Editing a nanobody against UPF0225 protein NCTC13184_06158

The target was UPF0225 protein NCTC13184_06158 from Actinomycetes.

Target sequence: MADTFPERPDDTDRCPCGSGDEFGQCCGPRLDGTRPAPTAEALMRSRYTAFAVGDRDYLLRTWHPRTRPRRLVLDPAQRWISLQVFGTEAGGLFDDTGVVEFRATYRYDGRRGVLSECSRFARVDGRWVYVDGDIES

Starting nanobody, numbered sequentially along the chain, as is the target: EVQLVESGGGVVQPGRSLRLSCAASGFTLSNSLISWVRQAPGKGLEWIGDITSDDDTGYNPSLKSLVTISRDDSTNTLYLQMNSLRAEDTAIYYCAKQGFGFHGKPDLWGKGTLVTVSS

All structures and binding effects described here were predicted by computer, and none was measured.

The first mutant was Asn31→Tyr/Leu33→Glu in CDR1. Asn31 had rested against target Asp75, and Leu33 against target Arg71 and Val73. The pair was predicted to be harmful. Tyr31 added contacts with target Asp3 and Pro76, but Glu33 lost Val73 and formed no salt bridge with Arg71. Putting a charge at a hydrophobic contact may have been the cost, and the starting design remained the current lead.

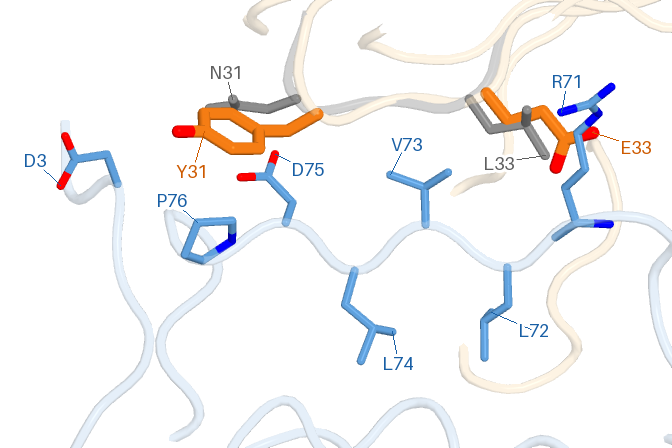
Asn31→Tyr/Leu33→Glu near target Arg71, Val73, Asp75 and Pro76, with old side chains gray, new ones orange and target residues blue. Dashes in these pictures mark polar contacts in a single prediction; only those that persist from model to model count as bonds in the text.

Ser32→Ala removed a CDR1 hydroxyl from a residue that grazed target Val73 and Asp75. Predicted binding was about the same, and the edit was not kept. Ala32 made no stable contact, and binder Phe27 and Asn31 lost their packing, perhaps offset by binder His103 reaching target Tyr130.

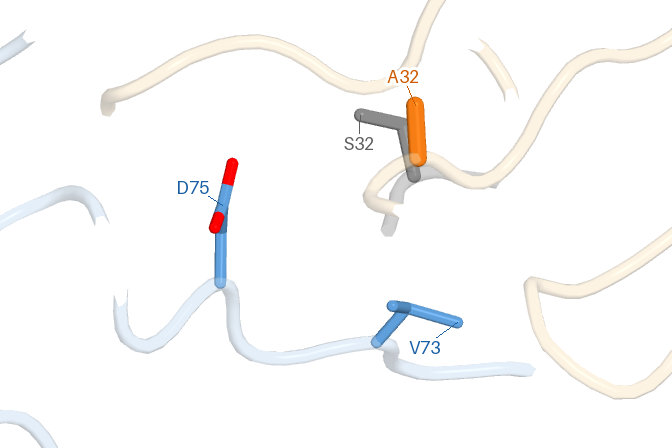
Ser32→Ala beside target Val73 and Asp75.

Thr28→Gly/Asn31→Gly stripped two CDR1 side chains, one brushing target Tyr108 and the other lying against Asp75. This was predicted to be harmless but offered no gain, so it was left behind. Both glycines stayed in faint contact with the target, suggesting that neither original side chain contributed much.

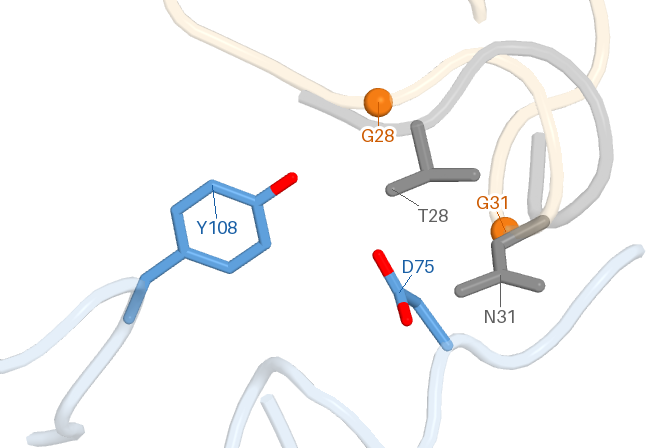
Thr28→Gly/Asn31→Gly with target Asp75 and Tyr108.

Ser32→Tyr/Phe100→Gly enlarged the lightly engaged serine and removed a CDR3 ring. Phe100 had nestled against target Gln78, Tyr106 and Tyr108, with a backbone hydrogen bond to Gln78. The mutant was expected to be a far weaker binder. It could not be placed reliably on the target, so lost aromatic packing and crowding at position 32 were only plausible explanations.

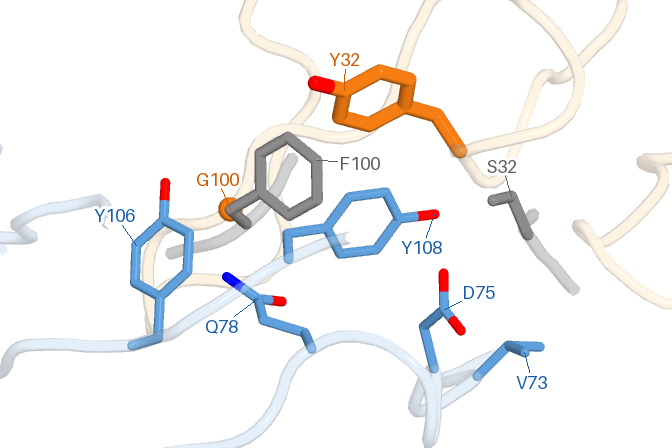
Ser32→Tyr/Phe100→Gly with target Val73, Asp75, Gln78, Tyr106 and Tyr108.

Leu29→Ile altered a CDR1 residue with no lasting target contact. It was predicted to be helpful, and this mutant became the current lead. Ile29 made no lasting contact either, so the interface did not explain the gain. An effect on loop shape was possible.

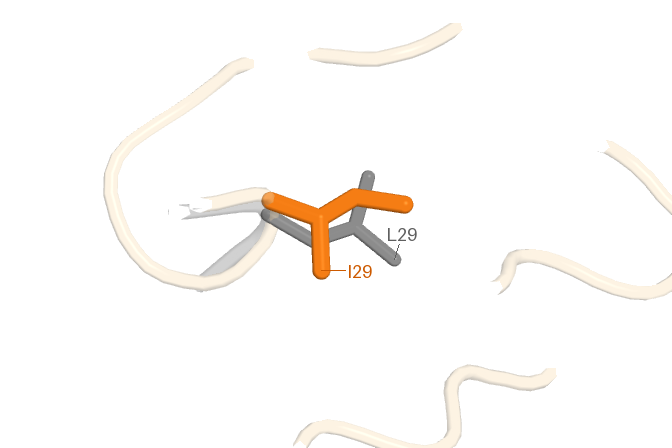
Leu29→Ile, with no target residue near enough to draw.

In CDR2, Ser53→Asp replaced a residue that just reached target Val73. The prediction was essentially neutral, and serine stayed. Asp53 sat more fully against Val73, but a carboxylate probably gained little from a nonpolar neighbor.

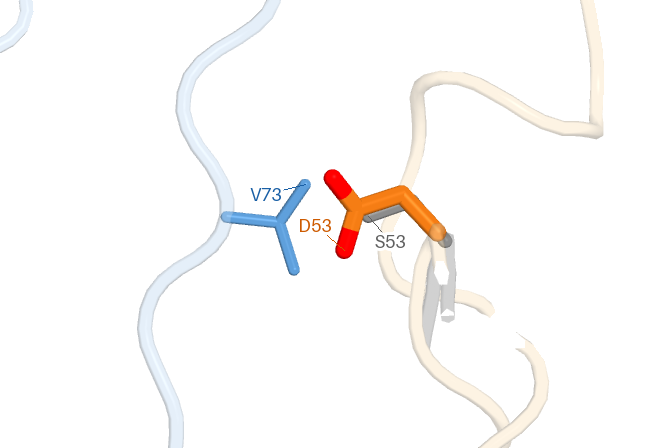
Ser53→Asp next to target Val73.

Thr57→Trp/Gly101→Ile added bulk to CDR2 and CDR3. Thr57 had skimmed target Arg71, and Gly101 had skimmed Phe51, Leu115 and Ile135. A much weaker binder than the current lead was expected. Trp57 gained nothing, while Ile101 pressed against Leu115 and Ile135. Binder Gln98 picked up contacts with target Arg71 and Leu72, but CDR1 lost the Thr28 backbone hydrogen bond to target Tyr108 and the Asn31 contact with Asp75. The added bulk may have shifted how the loops sat.

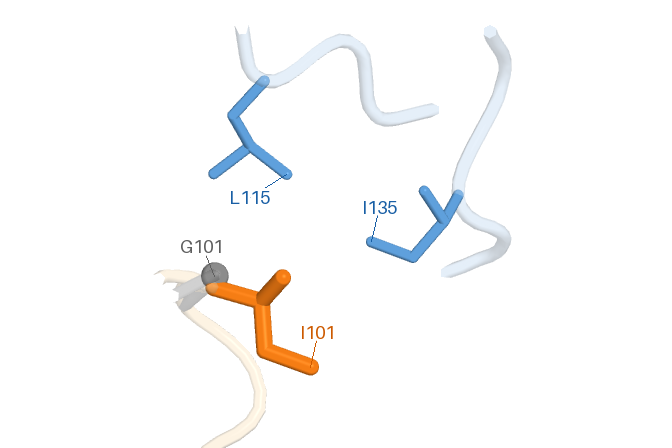
Gly101→Ile with target Leu115 and Ile135.

Ser32→Ile/Leu33→Asp changed the serine near target Val73 and Asp75 together with the leucine covering Arg71 and Val73. These edits were predicted to be severely harmful, and no trustworthy bound arrangement emerged. Both mutants with an acid at position 33 had now fared poorly, consistent with a need for hydrophobic packing there, although neither isolated that edit.

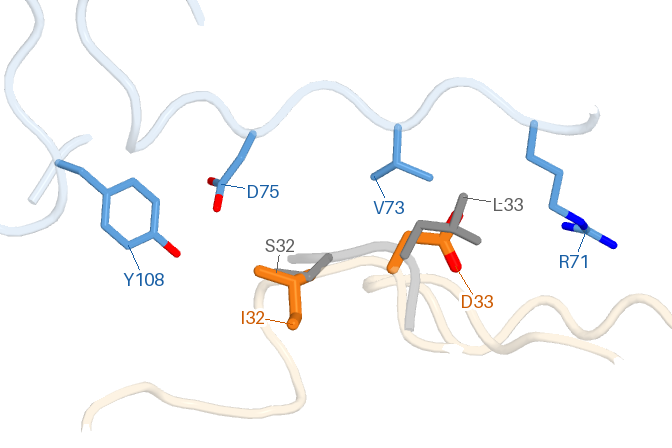
Ser32→Ile/Leu33→Asp with target Arg71, Val73, Asp75 and Tyr108.

Ser32→Gly removed the small side chain bordering target Val73 and Asp75. The result was expected to be a weaker binder. Gly32 grazed only Val73, and the backbone hydrogen bond between binder Thr28 and target Tyr108 disappeared. Since alanine had been tolerated, extra loop flexibility seemed a likelier cause than the missing hydroxyl.

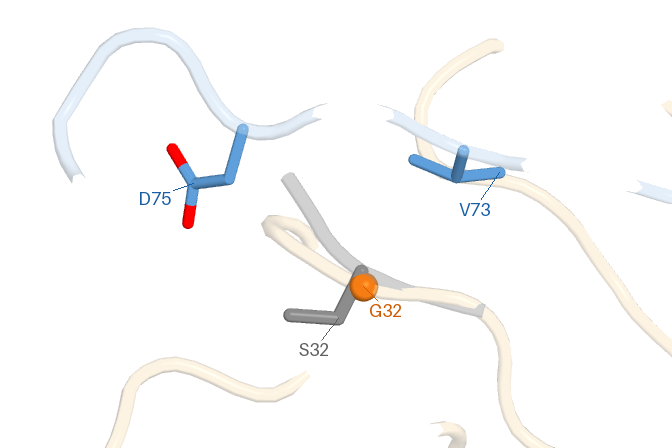
Ser32→Gly beside target Val73 and Asp75.

Gly58→Asp/Pro106→Leu involved a CDR2 glycine at the fringe of target Arg71 and a CDR3 proline with no stable target contact. This mutant was expected to be a stronger binder and became the current lead, retaining Ile29. Asp58 formed a salt bridge with target Arg70, while Leu106 stayed off the interface. Binder Gln98 gained a hydrogen bond to the Arg71 backbone and packing against Leu72, though binder Phe100 lost target Tyr106. Another acid facing the target's adjacent arginines was an appealing explanation, but removing the proline could also have helped CDR3 settle.

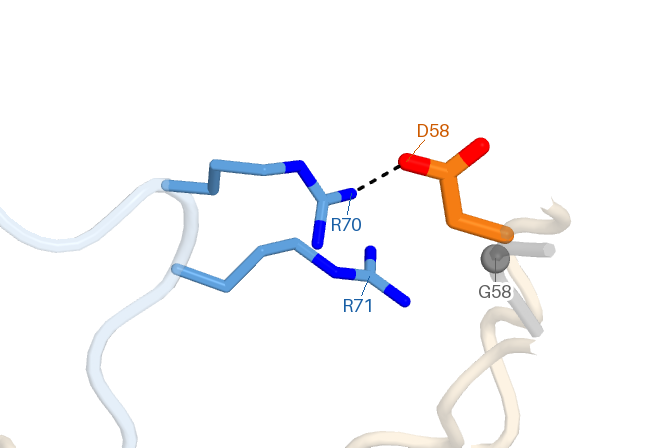
Gly58→Asp with target Arg70 and Arg71.

Gly26→Glu/Gly101→Met gave side chains to a CDR1 glycine near target Tyr108 and Arg111 and the CDR3 glycine near Phe51 and Leu115. The combination was predicted to be harmful. Glu26 remained peripheral, without a salt bridge to Arg111. Met101 lay against Leu115 and Ile135, and binder Phe100 regained target Tyr106. These added contacts did not explain the decline, though CDR3 may have depended on glycine's backbone freedom.

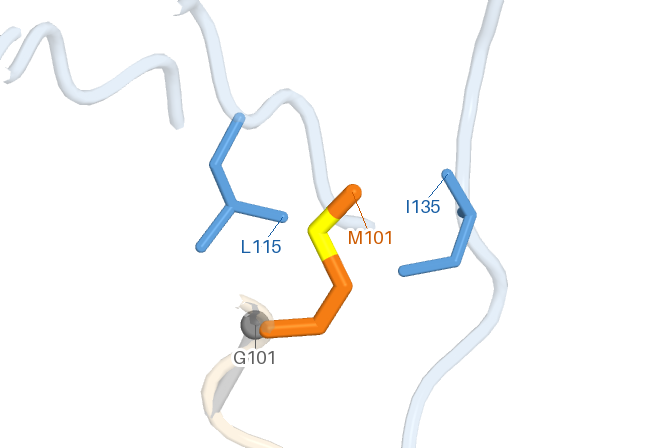
Gly101→Met with target Leu115 and Ile135.

Gly101→Ala/Phe102→Leu changed that same glycine and its neighbor, whose ring sat among target Tyr48, Phe51, Trp80, Phe102 and Leu115. Weaker binding was predicted. Ala101 touched target Ile135 and binder Phe100 again reached Tyr106, but Leu102 lost Tyr48 while keeping the rest of the pocket. Poorer filling, loss of the glycine, or both could have been responsible.

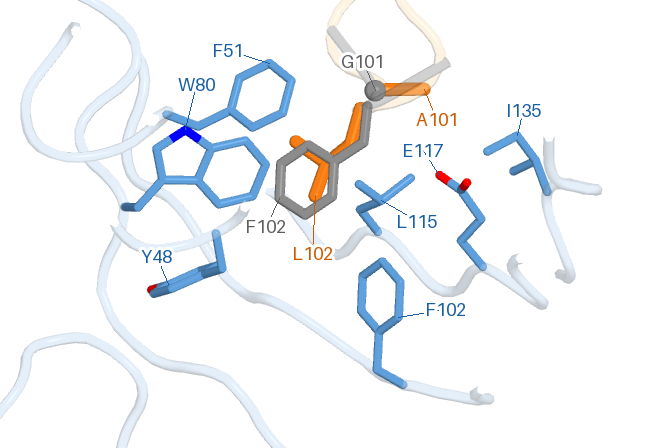
Gly101→Ala/Phe102→Leu with target Tyr48, Phe51, Trp80, Phe102, Leu115 and Ile135.

Asn31→Arg/His103→Asn came next. In the current lead, Asn31 touched and hydrogen-bonded to target Asp75, while His103 in CDR3 leaned on Ile135. The pair was predicted to be helpful, and both edits were carried forward. Arg31 lay against Asp75 without the hydrogen bond or a salt bridge. Asn103 kept Ile135 and added a hydrogen bond to the backbone of target Gly133. That bond may have helped, as might positive charge near Asp75, but the contributions could not be separated.

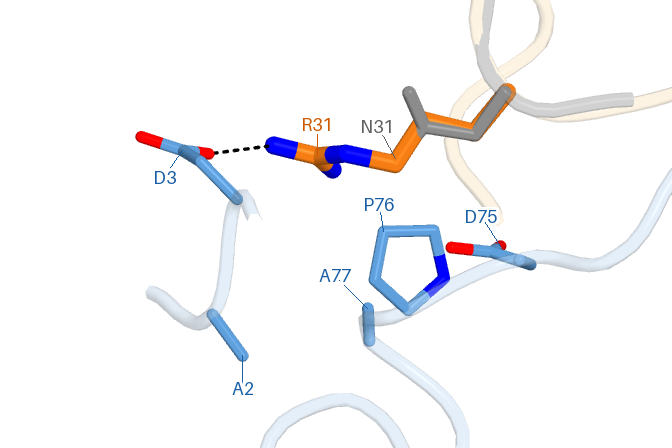
Asn31→Arg near target Asp3, Asp75, Pro76 and Ala77.

Phe102→Glu replaced the binder residue that filled the aromatic pocket and made a backbone hydrogen bond to target Glu117. This single edit was predicted to be very harmful. Glu102 found a salt bridge with target Arg47, a hydrogen bond to Ser119 and contacts with Phe51 and Tyr130, but it lost most of the pocket and approached the negatively charged Glu117. The new polar contacts apparently could not repay the lost hydrophobic burial and added repulsion.

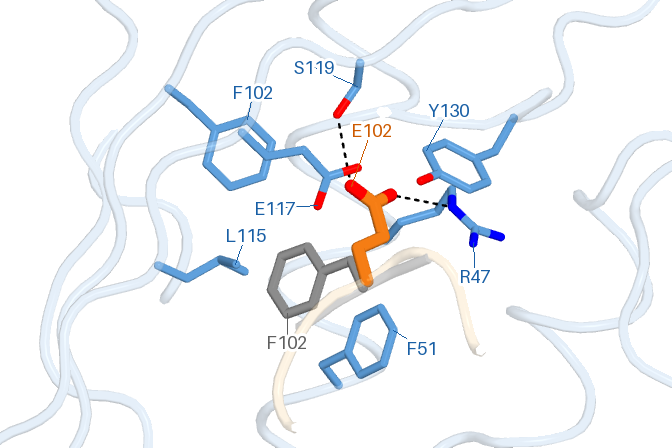
Phe102→Glu with target Arg47, Phe51, Glu117, Ser119 and Tyr130.

Ser53→Leu/Asn103→Trp enlarged the serine beside target Val73 and the asparagine that engaged Gly133 and Ile135. The mutant was expected to be a far weaker binder than the current lead. Leu53 met Val73, and Trp103 lay against Tyr130 and Ile135, but the Gly133 hydrogen bond was gone. That loss, or difficulty accommodating either larger side chain, may have outweighed the new packing.

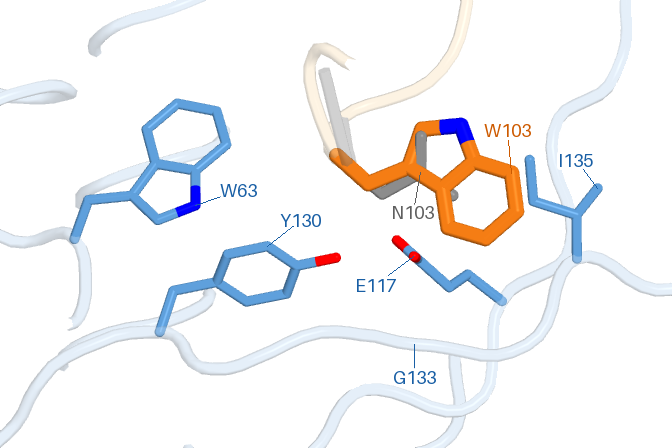
Asn103→Trp with target Trp63, Glu117, Tyr130, Gly133 and Ile135.

The best design overall carried Leu29→Ile/Asn31→Arg/Gly58→Asp/His103→Asn/Pro106→Leu. It had a confidently modelled interface and was expected to be a much stronger binder than the starting nanobody.

Final sequence: EVQLVESGGGVVQPGRSLRLSCAASGFTISRSLISWVRQAPGKGLEWIGDITSDDDTDYNPSLKSLVTISRDDSTNTLYLQMNSLRAEDTAIYYCAKQGFGFNGKLDLWGKGTLVTVSS

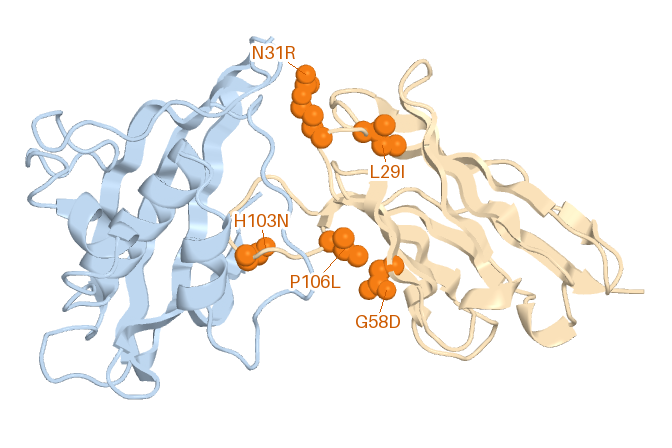
The final complex, with the target pale blue, the binder pale orange and side chains that differ from the start as orange spheres.

Taken together, the predictions favored an aromatic CDR3, with binder Phe102 in the pocket lined by target Tyr48, Phe51 and Trp80, and binder Phe100 against Gln78 and Tyr108. Binder Gln98 and Asn103 supplied amides for hydrogen bonds to the target backbone. An acidic CDR2, through Asp50, Asp56 and Asp58, matched target Arg70 and Arg71, while binder Leu33, Trp47 and Thr52 packed along the stretch from Arg70 to Val73. In CDR1, Phe27 and Thr28 held target Tyr108, Arg31 met Asp75, and isoleucine was preferred to leucine at position 29.

The predictions also favored serine or alanine at binder position 32 and glycine at 101. The clearest things to avoid were glutamate at 102 and glycine at 32. Acids at 33, bulk at 32, any side chain at 101, glycine at 100 and tryptophan at 103 also looked unfavorable, though each was seen only alongside another edit.